Side-chain chemistry at a strand edge of LptC

The edge of a β-sheet poses a two-part chemical problem. Its backbone needs a hydrogen-bonding partner in register, while the side chains around it mix hydrocarbon, which favors burial, with charge, which favors water. Here the edge belongs to the LPS export ABC transporter periplasmic protein LptC from Rickettsiales, and the partner is a 76-residue minibinder. All structures and binding outcomes below are computed predictions, and none has been measured in an assay.

Target sequence: MISMIVSVIVNYYNNILESENIFINEGKSTKLFKSKYETSITNPEFFFRDKNNREITFKAKSANKVNYLINLTSILGHIKLNQNTNFDFLADNAVLKMDTKKVFLNGNIKANNNDKFKILSNKILIDYDNYIISSDQAITINYHNMELKAFGFNFNNNNRMLKFTEGVKVKIK

Starting binder sequence: MSPYDIEIYEEDGQLIIRIDEDGKRVIIRIDLDSDPPKVNVDAENASPSMIAIAKGIAQMVGEVYELNPETIESLN

This is the structural model for those sequences.
């Protein structure tokens, strides 16, 4: 799922780049589209559904590609994991490094499942080559009357293992 | 209070929730291959607080796995 999401972003960006290249070659505006190794897209939107009908939609205010880097700003999205479990999410920035196959989510990362789950973080790394999601920074998970504060985590999707790497503090209200 | 070490994983058709604190341990095993899922709790020197935390985490994870909430609430 993670590697497929990244592939959708890359393919969407590449499809937009080809459209901009065609537009540039038609001579409409050369100053906005001169560099093929640097491209800006405003308000990109993405949709992905896997074979298990899990869905992700998200949009950003802007996307900027320079060489093997894609920078996304003001990300807002929705993840449907199953019929009863879905999340709205947001983040300030994402940097996709296509050369190392990593996505860095940074800034005010929040995910909500209606009134059941609230997840807060400031930094999440997605390694889509090795199928690992991790952070070395604090994450807060609220579920009903439980607050879980972890100071790092590692999720290995190959063996479905979630480990909180720097200990956890839990409060039950 | 000391921080907990918490791991959640799948092994041999079981969903495993492991909580450790200073030689105290709670392990919850949920057999996903049985219908209804069978739940086993193994506690070593666990405090009432650790057991309450383990139940809360099991309820949270059970929501993601779409387990019947009463299956998890039977942990006592």
């Amino acid at each position: 799922m993670i590697s497929m999401i990244v592939s959708v972003i890359v393919n969407y960006y590449n499809n937009i780049l080809e459209s901009e290249n065609i537009f540039i070659n038609e001579g409409k505006s050369t100053k906005l589209f001169k560099s093929k190794y640097e491209t800006s897209i405003t308000n990109p939107e993405f949709f992905f559904r896997d074979k298990n009908n899990r869905e992700i939609t998200f949009k950003a205010k802007s996307a900027n590609k320079v060489n093997y880097l894609i920078n996304l700003t003001s990300i807002l999205g929705h993840i449907k994991l199953n019929q009863n479990t879905n999340f709205d999410f947001l983040a300030d920035n994402a940097v996709l490094k296509m050369d190392t196959k990593k996505v860095f989510l940074n800034g005010n990362i929040k995910a909500n499942n209606n009134d059941k789950f609230k997840i807060l973080s400031n930094k999440i790394l997605i390694d889509y080559d090795n199928y690992i999601i991790s952070s070395d920074q604090a994450i807060t998970i609220n579920y009903h009357n439980m607050e879980l504060k972890a100071f790092g985590f590692n999720f290995n999707n190959n063996n479905r293992m979630l480990k909180f790497t720097e200990g956890v503090k839990v409060k039950i209200k | 209070m000391s921080p907990y070490d918490i791991e959640i994983y799948e092994e041999d058709g079981q969903l495993i929730i492991r909580i450790d604190e200073d030689g105290k341990r709670v392990i919850i095993r949920i057999d996903l291959d049985s219908d209804p899922p069978k739940v086993n709790v193994d506690a070593e020197n666990a405090s009432p607080s650790m057991i309450a935390i383990a139940k809360g985490i099991a309820q949270m994870v059970g929501e993601v796995y779409e387990l019947n909430p009463e299956t998890i609430e039977s942990l006592n």

The binder's first strand pairs with the target's, joining Y4, I6 and I8 by backbone hydrogen bonds to target V168, F164 and L162, respectively. Its first helix covers target F117, Y143, M146, V170 and I172. Each mutant is made from, and compared with, the best design so far, called the template. All changes are in the binder.

The first mutant combines Y9E and I57F. On the strand, Y9 rests against target M161, and on the helix, I57 meets target M146. This mutant is likely a poorer binder than the template. E9 still reaches M161, but F57 turns to target L148 and F164, the binder shifts, and the backbone hydrogen bond from Q59 to target Y143 disappears. The ring may be too bulky, although the new charge could also contribute.

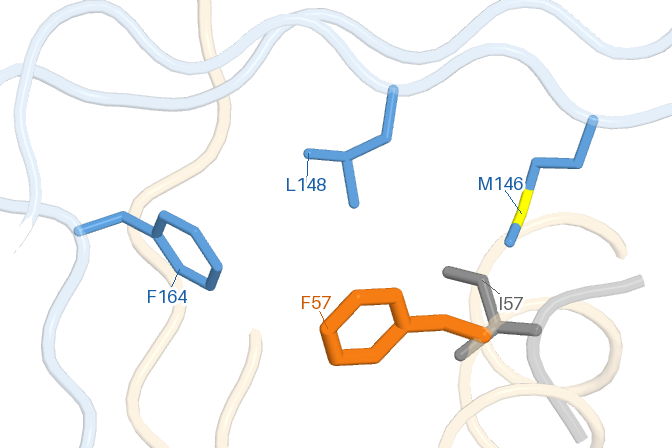
The I57F change beside target M146, L148 and F164, with the old side chain gray, the new one orange and target residues blue. Only one of the repeated predictions is pictured each time, with dashes for its possible hydrogen bonds; the text follows the consensus of the predictions, so the two can differ.

A52E and G56A both lie in the helix, where A52 grazes target I172 and G56 only brushes target Y143 and M146. This variant is predicted to be a stronger binder than the template. E52 now lies against I172 and A56 against M146. Alanine plausibly fills a small gap and steadies the helix, while glutamate offers a longer hydrocarbon stem, though their contributions cannot be separated. Both enter the template.

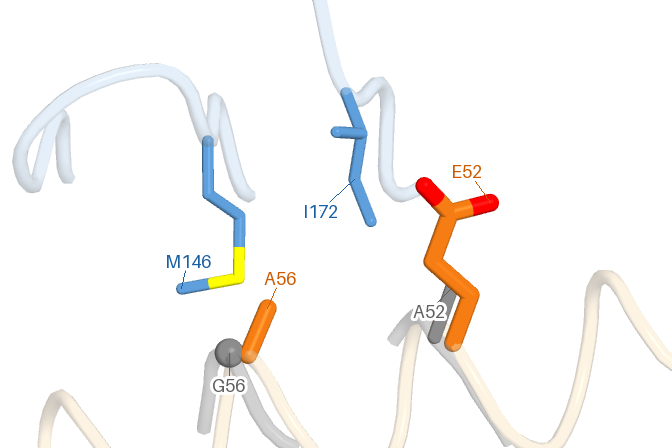
G56A and A52E with target M146 and I172.

E7D and I8V shorten neighboring strand residues. E7 forms a salt bridge with target K163, and I8 contacts target L162. One would expect this variant to bind just as tightly as the template. D7 keeps the salt bridge and V8 keeps both the backbone bond and the contact with L162. Binder I6 loses its backbone bond to target F164, but new contacts elsewhere may compensate. The template stays as it is.

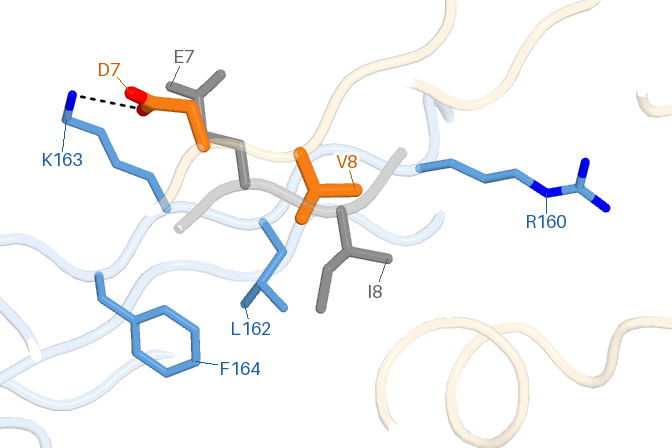
I8V and E7D with target R160, L162, K163 and F164.

I8F and E66Y replace the isoleucine against target L162 and a loop glutamate that hydrogen-bonds to target N82. In the prediction, the pair seems to hurt binding badly. F8 reaches target F164 as well as L162, but Y66 finds no lasting partner and binder A56 parts from target M146. The ring at 8 may lever the helix away, or the lost polar bond may matter more.

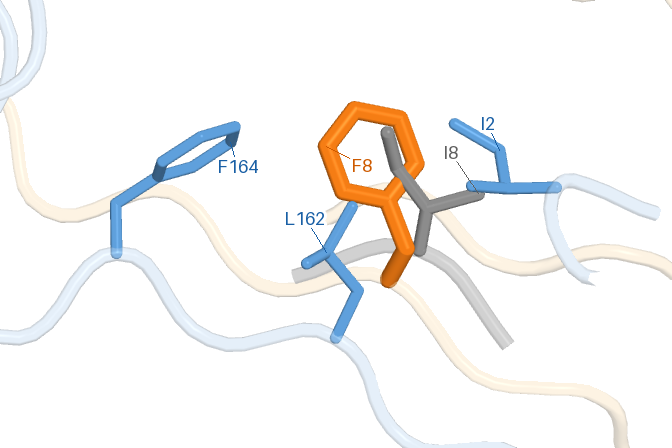
I8F with target I2, L162 and F164.

E7H and E66Q remove two negative charges, one paired with target K163 and the other at target N82. The mutant is predicted to bind the target far worse. H7 touches K163 without a salt bridge and Q66 retains the hydrogen bond to N82, while binder Q59 loses its bond to target Y143. Lost charge or a poorly fitting histidine may contribute, but these modest contact differences do not explain so large a decline.

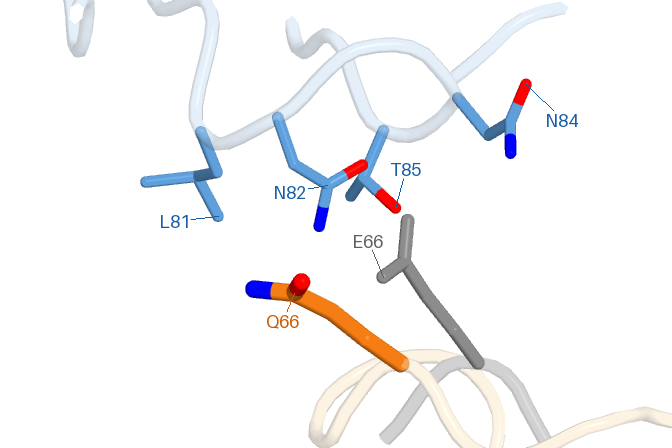
E66Q with target L81, N82, N84 and T85.

A56L and I57P alter adjacent helix residues that both lean on target M146. The result is likely a much poorer binder than the template, and it cannot be placed reliably on the target. Proline lacks the amide hydrogen that a helix needs and is the obvious suspect, though leucine may also crowd the space that alanine occupies.

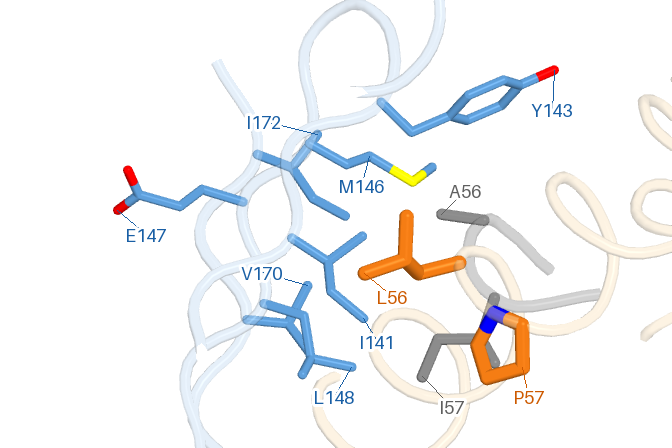
A56L and I57P with target I141, Y143, M146, E147, L148, V170 and I172.

M1Y and I53M change the terminal methionine, which lies along target K169, and an isoleucine spanning target V170 and I172. This variant is modelled as a far weaker binder. Y1 hardly reaches K169, M53 retains only V170, and the helix loses contacts with target M146 and Y143. A long, flexible side chain at 53 may seat the helix poorly, but the terminal change cannot be excluded.

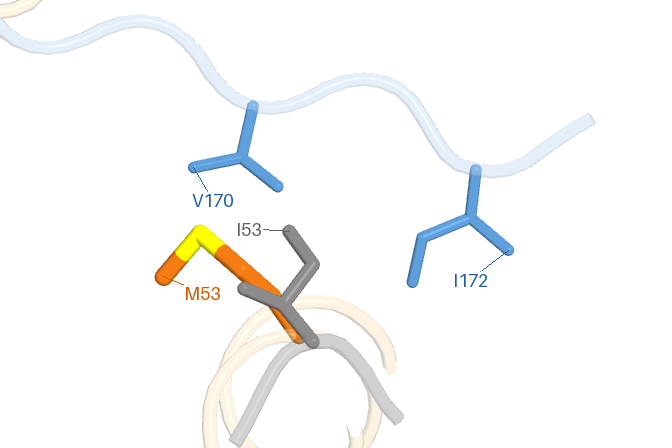
I53M with target V170 and I172.

E7D returns with E10M, altering the glutamates that form salt bridges with target K163 and R160, respectively. One would expect this variant to bind more weakly than the template. M10 still touches R160, but both bridges are gone, the binder moves, and its I6 loses the backbone bond to target F164. Since D7 is tolerated alongside V8, the missing charge at 10 is the likelier cause.

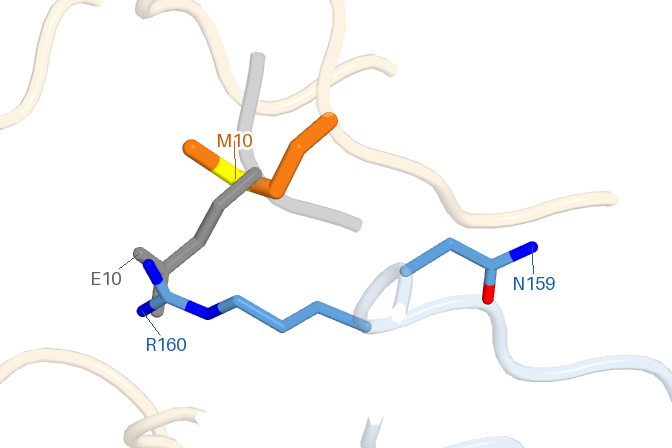
E10M with target N159 and R160.

I8L and I53G replace the isoleucines that face target L162 on one hand and target V170 and I172 on the other. The changes seem to hurt predicted binding severely, and no dependable binding arrangement emerges. Glycine strips away a hydrophobic contact and loosens helices, while leucine lacks the β-branching that favors strands. Either could be responsible.

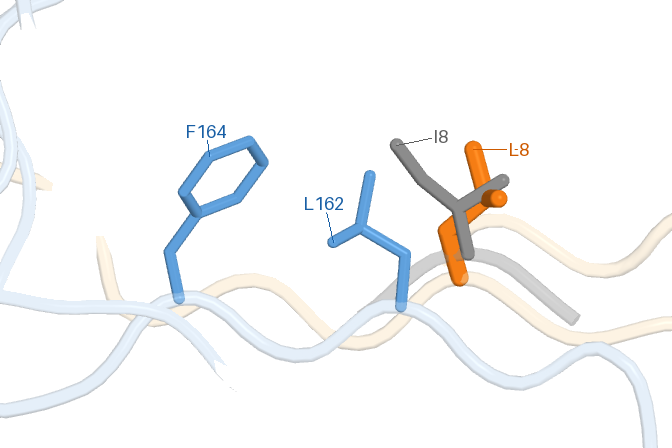
I8L with target L162 and F164, the variant being laid onto the earlier design's pose.

E10M is next paired with A56I, changing the partners of target R160 and M146, respectively. The variant is computed to bind the target worse. M10 makes no persistent contact. I56 spreads across target Y143, M146 and I172, yet binder E52 loses I172 and Q59 loses its bond to Y143. The missing salt bridge is again a plausible cause, and the larger residue at 56 may displace its neighbors.

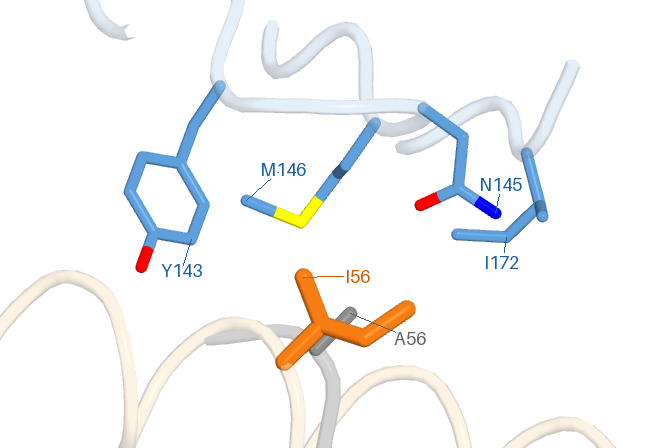
A56I with target Y143, N145, M146 and I172.

E7I and E52Q neutralize the glutamates at target K163 and I172, respectively. The mutant is likely on par with the template. I7 contacts target M161 as well as K163, and Q52 stays on I172. Hydrophobic contact apparently can replace the salt bridge at 7, so lost charge there is an incomplete explanation for the histidine mutant. Neither change is carried forward.

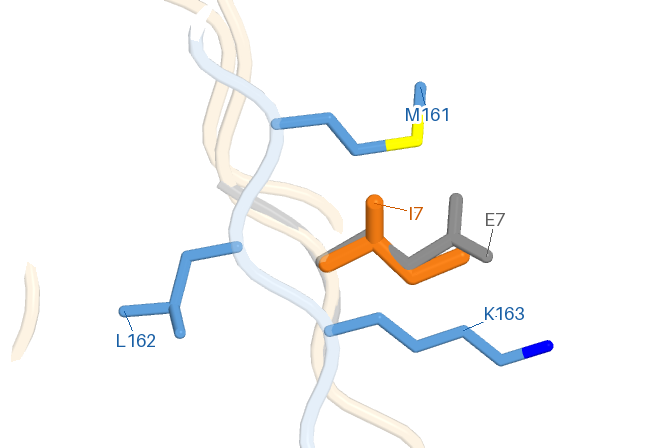
E7I with target M161, L162 and K163.

I57V trims the residue against target M146, and E63R reverses a charge that pairs with target K116 and hydrogen-bonds to target Y143, beside F117. This variant is predicted to be a weaker binder. V57 keeps its contact, whereas R63 leaves K116 for a salt bridge with target D115 and hydrogen bonds to target N84 and T85. Binder Q59 loses its bond to Y143. The new polar network may be a poor substitute for the original.

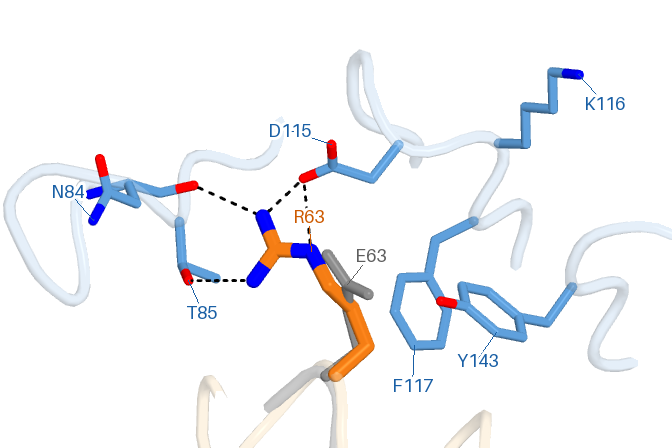
E63R with target N84, T85, D115, K116, F117 and Y143.

I57V appears again with E52K, at the positions touching target M146 and I172, respectively. One would expect this variant to bind about as tightly as the template, which is retained. Both contacts persist. Glutamate, glutamine and lysine all reach I172 from position 52, suggesting that the stem matters more than the charge. The tolerance of V57 also points to E63R as the liability in the preceding mutant.

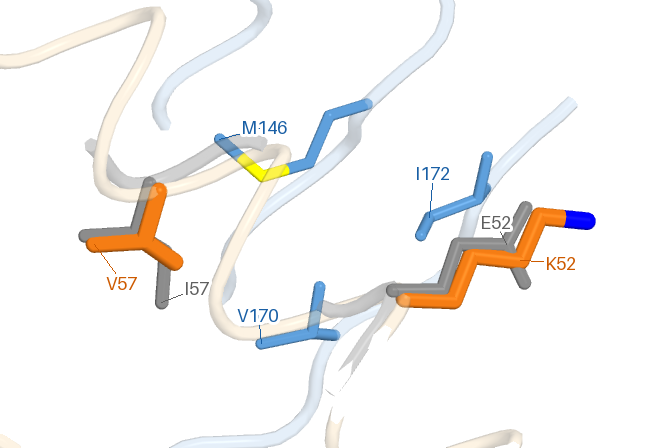
I57V and E52K with target M146, V170 and I172.

P3L changes a loop proline resting on target G167, and I53V shortens the residue over target V170 and I172. Together they seem to help predicted binding. L3 extends across target F151, G167, V168 and K169, while V53 keeps only V170, which binder Y4 now also touches. The leucine's broader coverage is an attractive explanation, although valine may help the helix settle. Both join the template.

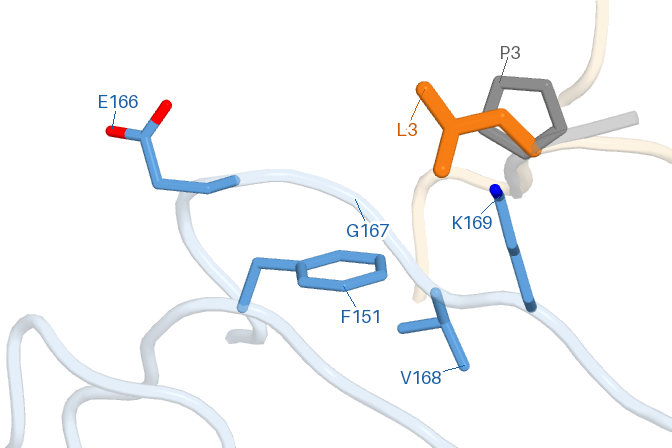
P3L with target F151, E166, G167, V168 and K169.

E10G and I57Q replace the salt-bridge partner of target R160 and the hydrophobic partner of target M146. The variant is predicted to bind far worse, and its position on the target is uncertain. Glycine removes the charge and makes the strand more flexible, while glutamine brings an amide into nonpolar surroundings. Both are plausible costs.

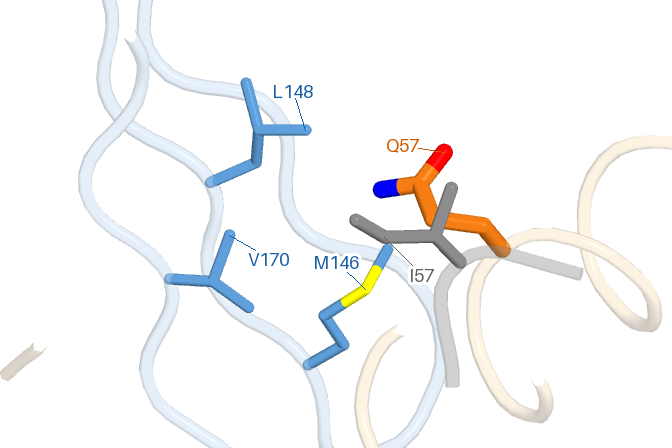
I57Q with target M146, L148 and V170.

E7V and V41M change the glutamate paired with target K163 and a valine on the fourth strand that has no regular contact with the target. This mutant is likely a better binder than the template. V7 gives up the salt bridge and nestles against target M161 and K163, while M41 remains out of contact. Valine suits a strand and could sit well on those long side chains, but isoleucine makes the same contacts without a gain, so M41 may contribute through the binder's own fold. Both changes are kept.

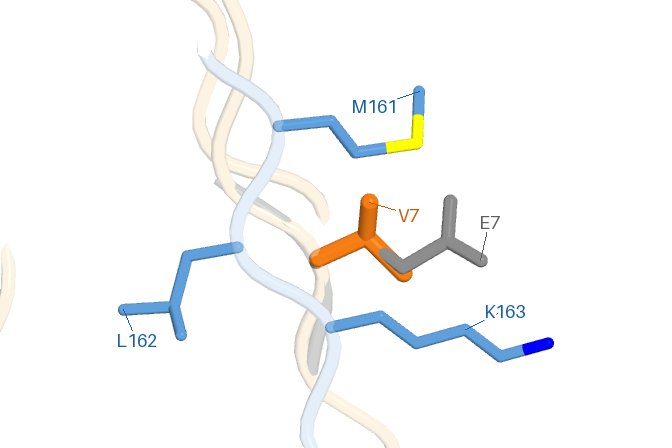
E7V with target M161, L162 and K163.

This last mutant is the best design overall. It carries P3L, E7V, V41M, A52E, I53V and G56A, and is predicted to bind far better than the starting design, with a confidently modelled interface.

Final binder sequence: MSLYDIVIYEEDGQLIIRIDEDGKRVIIRIDLDSDPPKVNMDAENASPSMIEVAKAIAQMVGEVYELNPETIESLN

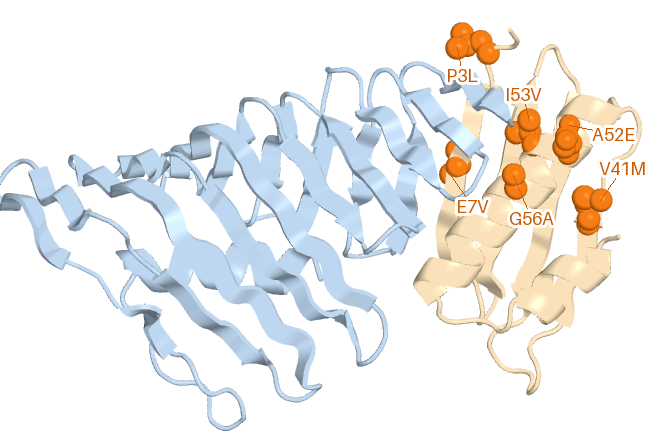
The final complex, with the target pale blue, the binder pale orange and side chains that differ from the start shown as orange spheres.

Because the changes come in pairs, individual preferences remain inferences. The predictions favor a strand paired through binder positions 4, 6 and 8, with leucine at 3 covering target G167 to K169 and isoleucine or valine at 8 against target L162. Position 7 accommodates an acid or a β-branched hydrophobe, with valine in the best design. On the helix, they favor compact nonpolar residues over target M146, V170 and I172, namely valine at 53, alanine at 56 and isoleucine or valine at 57. Position 52 appears to need reach more than a particular charge, and M60, never varied, covers target F117, Y143 and M146.

The predictions also favor retaining glutamates at binder positions 10, 63 and 66, opposite target R160, K116 and N82. They argue against larger side chains at 8 and 56, a ring, proline or polar group at 57, glycine at 10 or 53, and charge reversal at 63. This target appears to want a closely fitting hydrophobic center, flanked by acidic side chains.